Side-chain replacements in a minibinder for mouse growth/differentiation factor 2

We began with an 81-residue helical minibinder, modelled with its third and fourth helices lying across the strands and neighbouring loops of mouse growth/differentiation factor 2. Every structure and every effect on binding that I describe was computed, not measured.

The target sequence: STGASSHCQKTSLRVNFEDIGWDSWIIAPKEYDAYECKGGCFFPLADDVTPTKHAIVQTLVHLKFPTKVGKACCVPTKLSPISILYKDDMGVPTLKYHYEGMSVAECGCR

The starting binder: GKKRAIALIEEVIAEIDKGASLKFLIKFGYKSLKRIEKELEDQEKKNLVRVVAEYLAKNANSPKYIKRVFIQLKEMIKEDN

This is the structural model for those sequences.
């Protein structure tokens, strides 16, 4: 459809800790679902991108002055933790039940 | 449920205390973790169990550290959330 393929949404992003060098201290998992927010925040901002009043205003201004004001940004609006096993300062495997901020739960226009 | 999951964890710890070999602990512990996961309803606790299972399958090399990890898992599964 005419706008759906480019609208702000959560998309798959699988992260391998070796690729970013975090395997030096994270023992498990080797990879996880981080997700990413991709797409544009186009007028009109639908409820599914949970726009703030500011994002709506910025979007309207962008329509009128597109070279002066950018679109709202497609960004994570809720994050969730993952569990990890990591090496502590002594090199001892230690569980971390909630390693915060690692995965996107929701995307929106801000 | 949660009580059965804890009992399964304690069974693995008991095998370590008996001096079970690393090879046995990896195999037995992994099978036990699959059963433990099925006993739990909370997705975050299931994810925690999966992290420990991956550790056993790919990285575990010390019964001492396996025991420490299973003790931590037991305490975290006991938590209400």
């Amino acid at each position: 459809s005419t706008g759906a393929s480019s609208h702000c949404q959560k998309t798959s992003l699988r992260v391998n800790f070796e690729d970013i060098g975090w395997d030096s201290w994270i023992i498990a998992p080797k990879e996880y679902d981080a997700y990413e927010c991709k797409g544009g925040c186009f007028f009109p901002l639908a409820d599914d991108v949970t726009p703030t009043k500011h994002a709506i205003v910025q979007t309207l201004v962008h329509l009128k002055f597109p070279t002066k004001v950018g679109k709202a940004c497609c960004v994570p609006t809720k994050l969730s933790p993952i569990s990890i096993l990591y090496k502590d300062d002594m090199g001892v495997p230690t569980l971390k039940y909630h390693y915060e901020g690692m995965s996107v739960a929701e995307c929106g226009c801000r | 449920g949660k009580k059965r999951a804890i009992a399964l964890i304690e069974e693995v710890i008991a095998e370590i205390d008996k001096g079970a070999s690393l090879k046995f602990l990896i195999k037995f512990g992994y099978k036990s973790l699959k059963r433990i996961e099925k006993e739990l309803e909370d997705q975050e606790k299931k994810n925690l169990v999966r992290v420990v299972a991956e550790y056993l399958a790919k990285n575990a090399n010390s019964p001492k550290y396996i025991k420490r990890v299973f003790i931590q898992l037991k305490e975290m599964i006991k938590e209400d959330n």

On the binder's helix 3, Leu48, Val51, Val52 and Tyr55 covered a largely nonpolar target surface made of Ile27, Ala28, Ser83, Ile84, Leu85, Leu95 and Tyr97. On either side, binder Glu44 hydrogen-bonded to target His98, and binder Glu54 to the backbone of target Lys30. From helix 4, Tyr65, Arg68, Val69, Gln72 and Met76 followed the target's stretch from Val92 to Tyr97. Each candidate carried several replacements in the binder and was compared with the parent, meaning the best design up to that point.

1. K45M, N59F and R68Q reduced predicted target engagement relative to the parent. On helix 3, Met45 rested against target Tyr97 and Phe59 added a contact with target Lys30. On helix 4, however, Gln68 gave up arginine's hydrogen bonds to target Thr94 and the Pro93 backbone. Those losses, with some packing elsewhere, may have outweighed the gains.

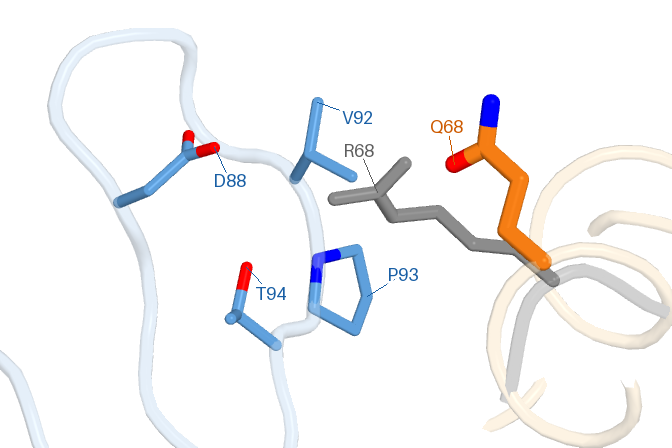
R68Q beside target Asp88, Val92, Pro93 and Thr94, with the old side chain gray, the new one orange and target residues blue. Each close-up shows one of several predicted models, with close polar atoms joined by dashes; some don't hold up in repeat predictions, and the text doesn't count them.

2. The predicted effect of E44A, E54I, Y55W and Q72Y was far weaker binding. The binder could no longer be placed reliably, so I had no new contacts to read. In the parent, Glu44, Glu54 and Gln72 all hydrogen-bonded to the target, and changing them while enlarging Tyr55 plausibly disturbed too much at once.

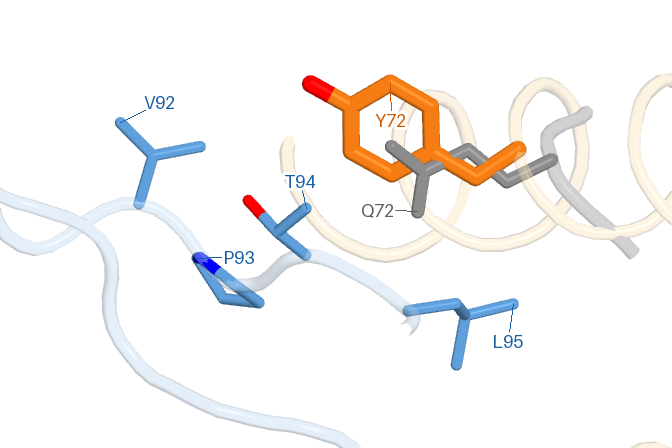
Q72Y beside target Val92, Pro93, Thr94 and Leu95.

3. With V51F, Y55I and K58E, the binder's modelled hold loosened greatly, and no dependable pose emerged. On helix 3, Lys58 had made no lasting contact, but Val51 had nestled among target Ala28, Ser83, Ile84 and Leu85, and Tyr55 had bridged target Ile27 and Leu85. Crowding the valine's site or removing the neighbouring ring could each have been responsible.

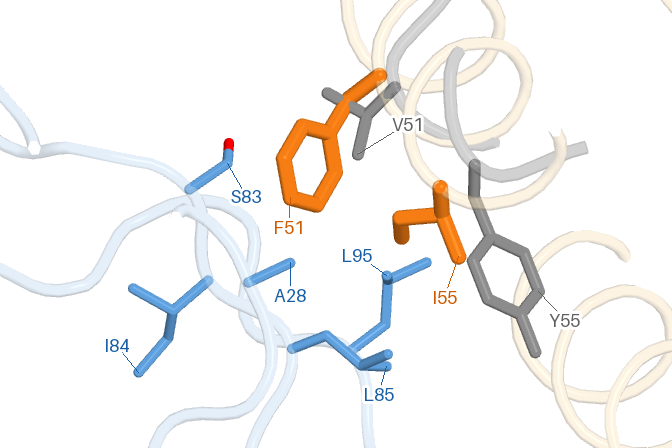
V51F and Y55I near target Ala28, Ser83, Ile84 and Leu85, with the parent superimposed on the candidate.

4. After K45Y and N59K, the binder showed a large loss in predicted affinity, and its position became uncertain. These helix 3 sites had played modest roles, with Lys45 grazing target Tyr97 and Asn59 lying against target Ile27. The old contacts did not explain so large an effect.

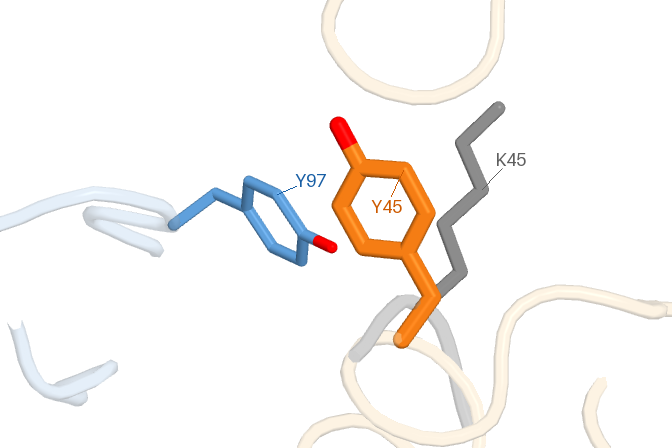
K45Y near target Tyr97, with the parent superimposed on the candidate.

5. If I had to sum up the prediction for E10D, K45L, Y65D and Q72R, I would say far worse. Binder Glu10 had been outside the interface and Lys45 at its edge, while Tyr65 had covered target Val92 and Pro93, and Gln72 had bonded to the target's Leu95 backbone. Without a trustworthy new pose, I could not single out any replacement.

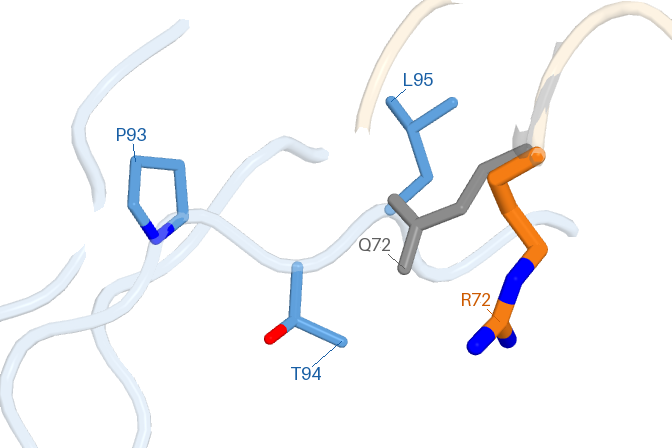
Q72R beside target Pro93, Thr94 and Leu95.

6. L48A and Q72R left predicted engagement comparable to the parent's, and neither was kept. Shortening binder Leu48 gave up target Ser83 and Leu95, leaving only Tyr97, while Arg72 preserved glutamine's bond to the target's Leu95 backbone. New packing elsewhere, including binder Val51 against target Pro29, may have compensated.

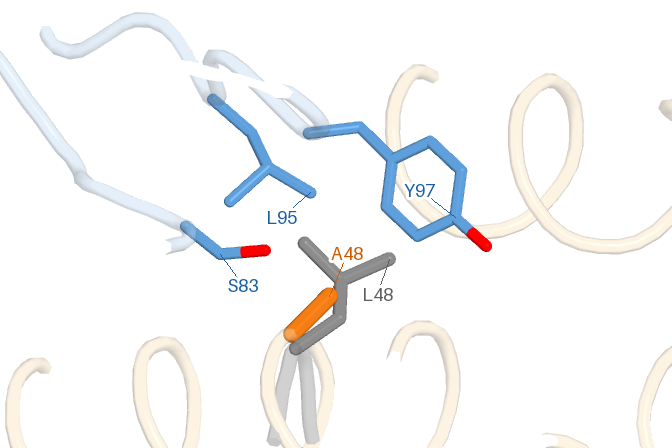
L48A beside target Ser83, Leu95 and Tyr97.

7. The expected effect of K45F and M76W was weaker binding. Both new rings lay against target Tyr97, and Trp76 added a hydrogen bond to the target's Leu95 backbone. Yet binder Glu44 lost its bond to target His98, and binder Arg68 its bond to target Thr94. Making room for the rings may have shifted the helices.

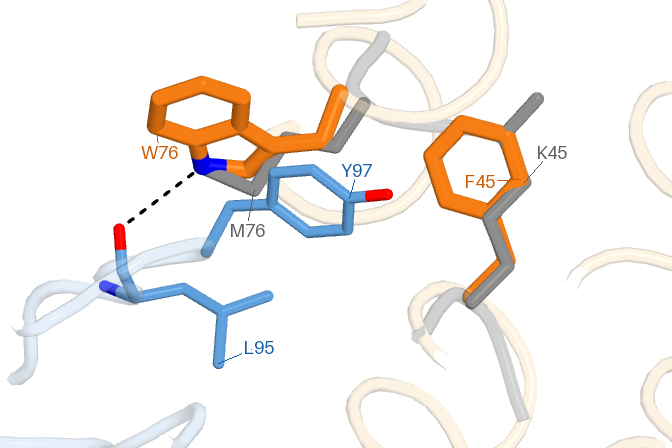
M76W and K45F beside target Leu95 and Tyr97.

8. With I16V and M76I, the modelled hold tightened, and this candidate became the parent. Position 16, on helix 1, stayed out of the interface. On helix 4, Ile76 kept methionine's contacts with target Leu95 and Tyr97. Binder Lys45 settled against that tyrosine too, although Arg68 lost its bond to target Thr94. The stiffer, branched isoleucine may have suited this nonpolar patch, but I could not separate its effect from that of Val16.

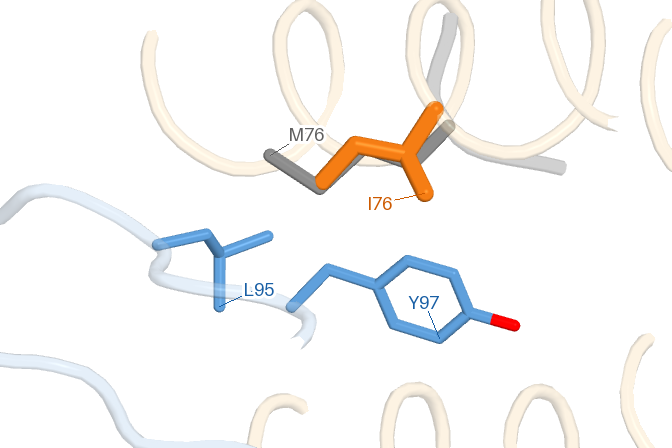
M76I beside target Leu95 and Tyr97.

9. After E44H and Y55I, predicted affinity fell far below the new parent's, and the binder had no reliable placement. Helix 3 had lost both the glutamate that bonded to target His98 and the ring that spanned target Ile27 and Leu85. Candidate 3 had also carried Y55I, which cast suspicion on it without isolating it.

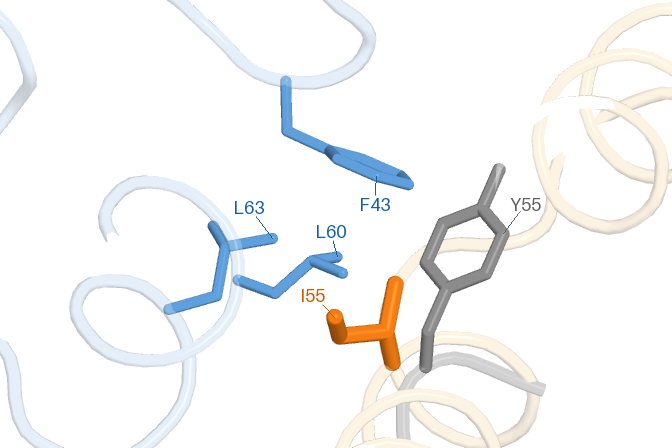
Y55I with target Phe43, Leu60 and Leu63, and the parent superimposed on the candidate.

10. In a word, the prediction for K45L, K58N and Y65D was better, and all three were carried forward. Leu45 replaced a charged side chain against target Tyr97 with a nonpolar one, plausibly a better partner for the ring. Asp65 kept target Pro93 but released Val92, and Asn58 had no regular partner. Elsewhere, binder Gln72 gained a hydrogen bond to the target's Pro93 backbone, and binder Asp80 gained one to target Tyr97. K45L and Y65D had both been in candidate 5, so their company evidently mattered.

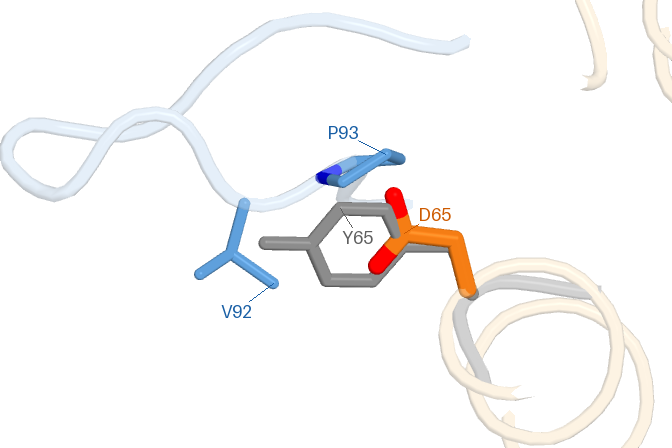
Y65D beside target Val92 and Pro93.

11. D42K and Q72R gave predicted engagement comparable to the parent's, so the parent stayed. In a binder loop, Lys42 only brushed target Tyr97, where aspartate had hydrogen-bonded. Arg72 still touched target Leu95 but lost glutamine's bonds to the Pro93 and Leu95 backbone. The contacts did not explain why these losses cost so little.

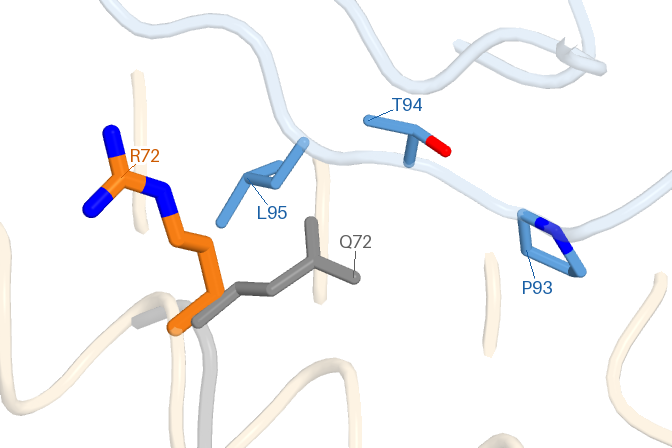
Q72R alongside target Pro93, Thr94 and Leu95.

12. The computed effect of E10D, Y30L, D42K and N59A was stronger binding, making this the parent. Positions 10 and 30, on helices 1 and 2, had no consistent target contact. Lys42 again gave up the bond to target Tyr97, and Ala59 scarcely reached target Ile27, where asparagine had rested. The contacts offered no reason for the gain, although alanine and leucine both favor helices and may have steadied the fold.

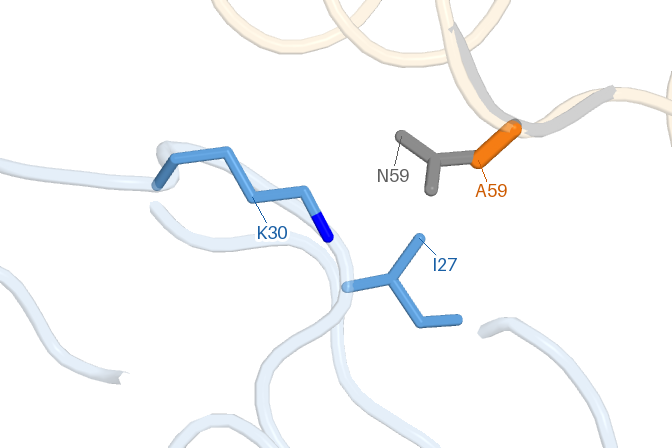
N59A beside target Ile27 and Lys30.

13. With E44V and L48Y, the predicted hold loosened sharply. Val44 could not make glutamate's hydrogen bond to target His98. Tyr48 bonded to the target backbone at Lys96 and His98 but left Leu95, while binder Leu45 and Ile76 both lost target Tyr97. The larger ring may have displaced its neighbours, trading nonpolar packing for polar contacts.

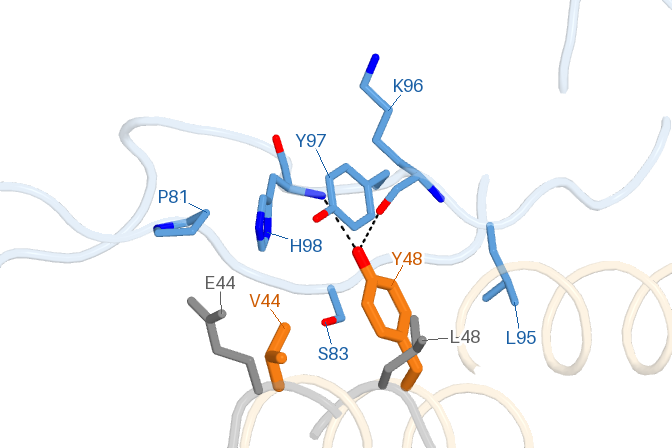
L48Y and E44V among target Ser83, Leu95, Lys96, Tyr97 and His98.

14. After N58K, R68I and D80E, predicted affinity was on a par with the parent's, and nothing was adopted. Position 58 remained free of the target, Ile68 met target Val92 as arginine had, and Glu80 stayed against target Tyr97 without aspartate's hydrogen bond. Arg68 made no hydrogen bond to the target in this parent, which may be why a nonpolar substitute served.

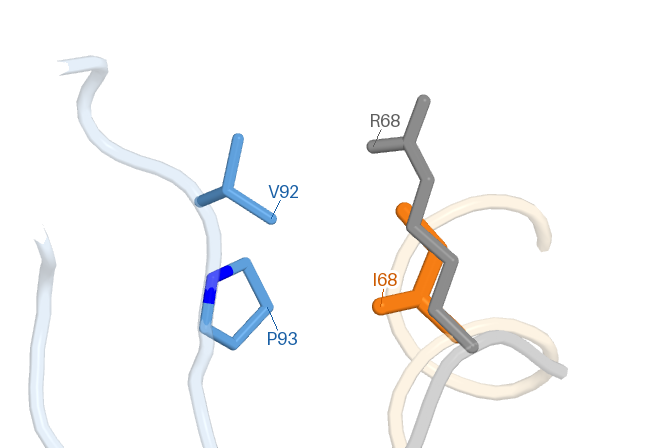
R68I beside target Val92 and Pro93.

15. Put briefly, the prediction for E41D, E44Y, L45K and D80E was far worse. Tyr44 lay against target Tyr97 and His98 but lacked glutamate's hydrogen bond, Lys45 let go of target Tyr97, and binder Gln72 and Leu73 lost their packing with target Leu95. In the binder's loops, Asp41 stayed out of contact and Glu80 kept the bond to target Tyr97, so I suspected the helix 3 replacements.

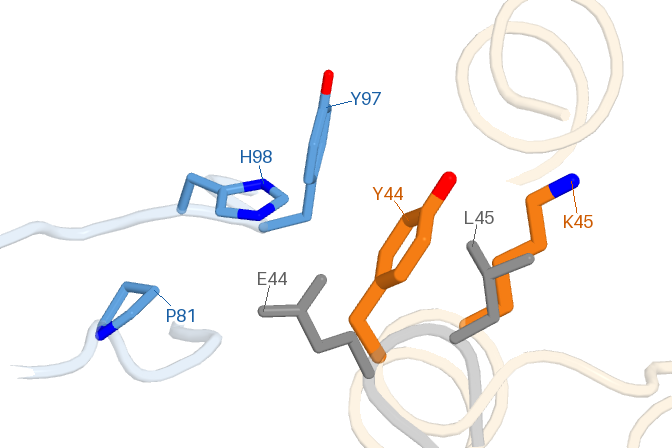
E44Y and L45K beside target Pro81, Tyr97 and His98.

16. F28Y, E44R, E54S and A59S reduced predicted engagement. Binder position 28 stayed off the interface and position 59 remained marginal. Arg44 was well connected, hydrogen-bonding to target Ser83, His98 and the Tyr97 backbone. Ser54, however, only grazed target Ala28, losing glutamate's contact with Pro29 and its bond to the Lys30 backbone. Serine was probably too short for that target loop.

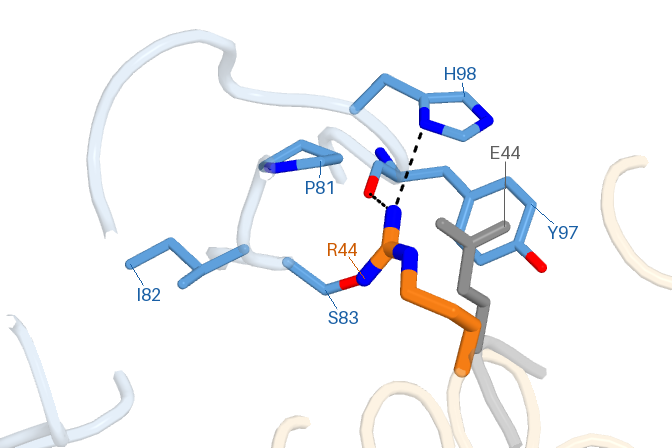
E44R among target Pro81, Ile82, Ser83, Tyr97 and His98.

17. The expected effect of K42Q and Q72R was slightly weaker binding. Gln42 skimmed target Tyr97 much as lysine had. Arg72 again lost the bonds to the target's Pro93 and Leu95 backbone, and binder Tyr55 moved from target Ile27 to Pro93. Glutamine's amide can both donate and accept hydrogen bonds, which suits an exposed strand edge, though candidates 6 and 11 suggested that any advantage over arginine was small.

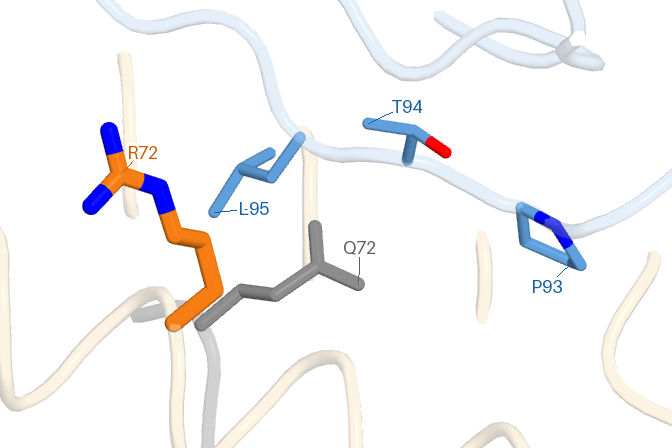
Q72R next to target Pro93, Thr94 and Leu95.

18. With E54K, A59T, R68W and Q72D, the modelled hold became much looser. Lys54 reversed the charge and lost the bond to target Lys30, whose positive side chain may have repelled it. Trp68 left target Val92, and the shorter Asp72 bonded to the target backbone at Leu95 but no longer at Pro93. Thr59 sat more firmly against target Ile27, apparently too little to compensate.

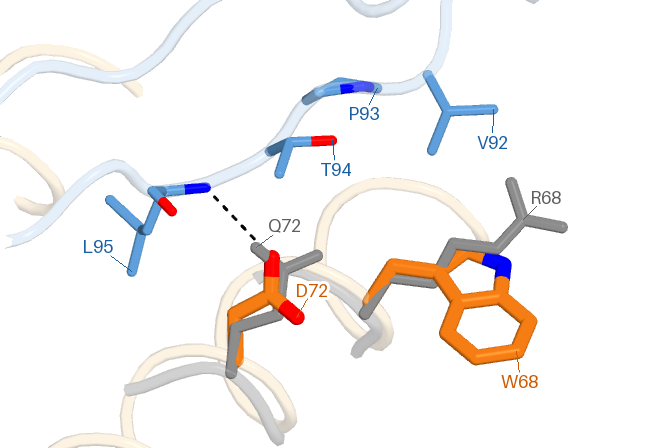
Q72D and R68W beside target Val92, Pro93, Thr94 and Leu95.

19. After E44Q, E54S, I71T and Q72R, the binder showed a loss in predicted affinity. Gln44 exchanged the bond to target His98 for one to the Tyr97 backbone, Ser54 fell short of target Pro29 and Lys30, and Arg72 lost its predecessor's backbone bonds. Position 71 had no settled contact either way. Several weakened polar anchors may have added up.

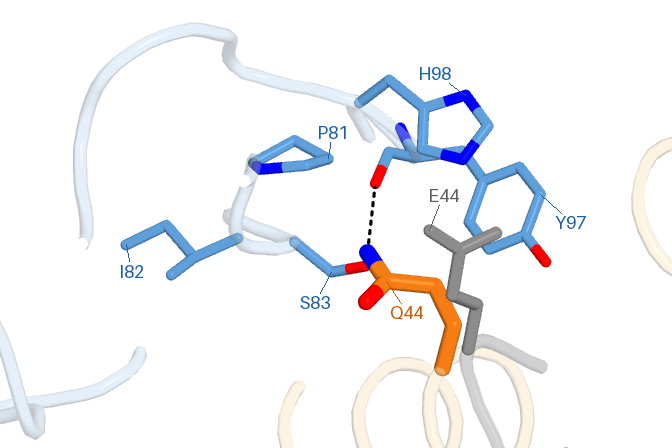
E44Q among target Pro81, Ile82, Ser83, Tyr97 and His98.

The best design overall was candidate 12, which had a confidently modelled interface and was predicted to bind far better than the start. It carried E10D, I16V, Y30L, D42K, K45L, K58N, N59A, Y65D and M76I.

Its sequence: GKKRAIALIDEVIAEVDKGASLKFLIKFGLKSLKRIEKELEKQELKNLVRVVAEYLANAANSPKDIKRVFIQLKEIIKEDN

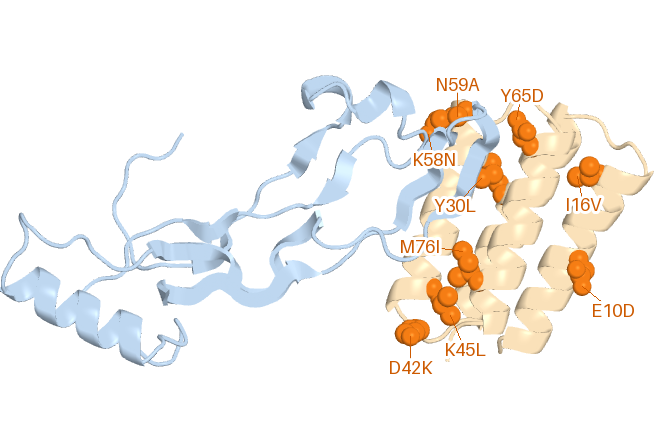
The final complex, with the target pale blue, the binder pale orange and side chains that differ from the start as orange spheres.

So what did this target want? The predictions favored medium-sized aliphatic side chains around target Leu95 and Tyr97, supplied by binder Leu45, Leu48, Val52, Leu73 and Ile76. Around target Leu85, they favored the binder's compact Val51 and Val69, with the ring of Tyr55 reaching across to target Ile27. Polar anchors framed that core: binder Glu44 to target His98, binder Glu54 to the target's Lys30 backbone, and binder Gln72 to the target's backbone at Pro93 and Leu95. Binder Asp80 added a bond to target Tyr97, though this seemed dispensable, and arginine at 72 or isoleucine at 68 could be tolerated.

The predictions disfavored every candidate that replaced binder Glu44, Glu54 or Tyr55, and every one that put an aromatic ring at binder position 45, 48, 51, 59, 68, 72 or 76. Because replacements always came in groups, these were patterns rather than isolated effects. Taken together, they favored a snug aliphatic core with its flanking hydrogen bonds intact, and argued against extra bulk even where it made new contacts.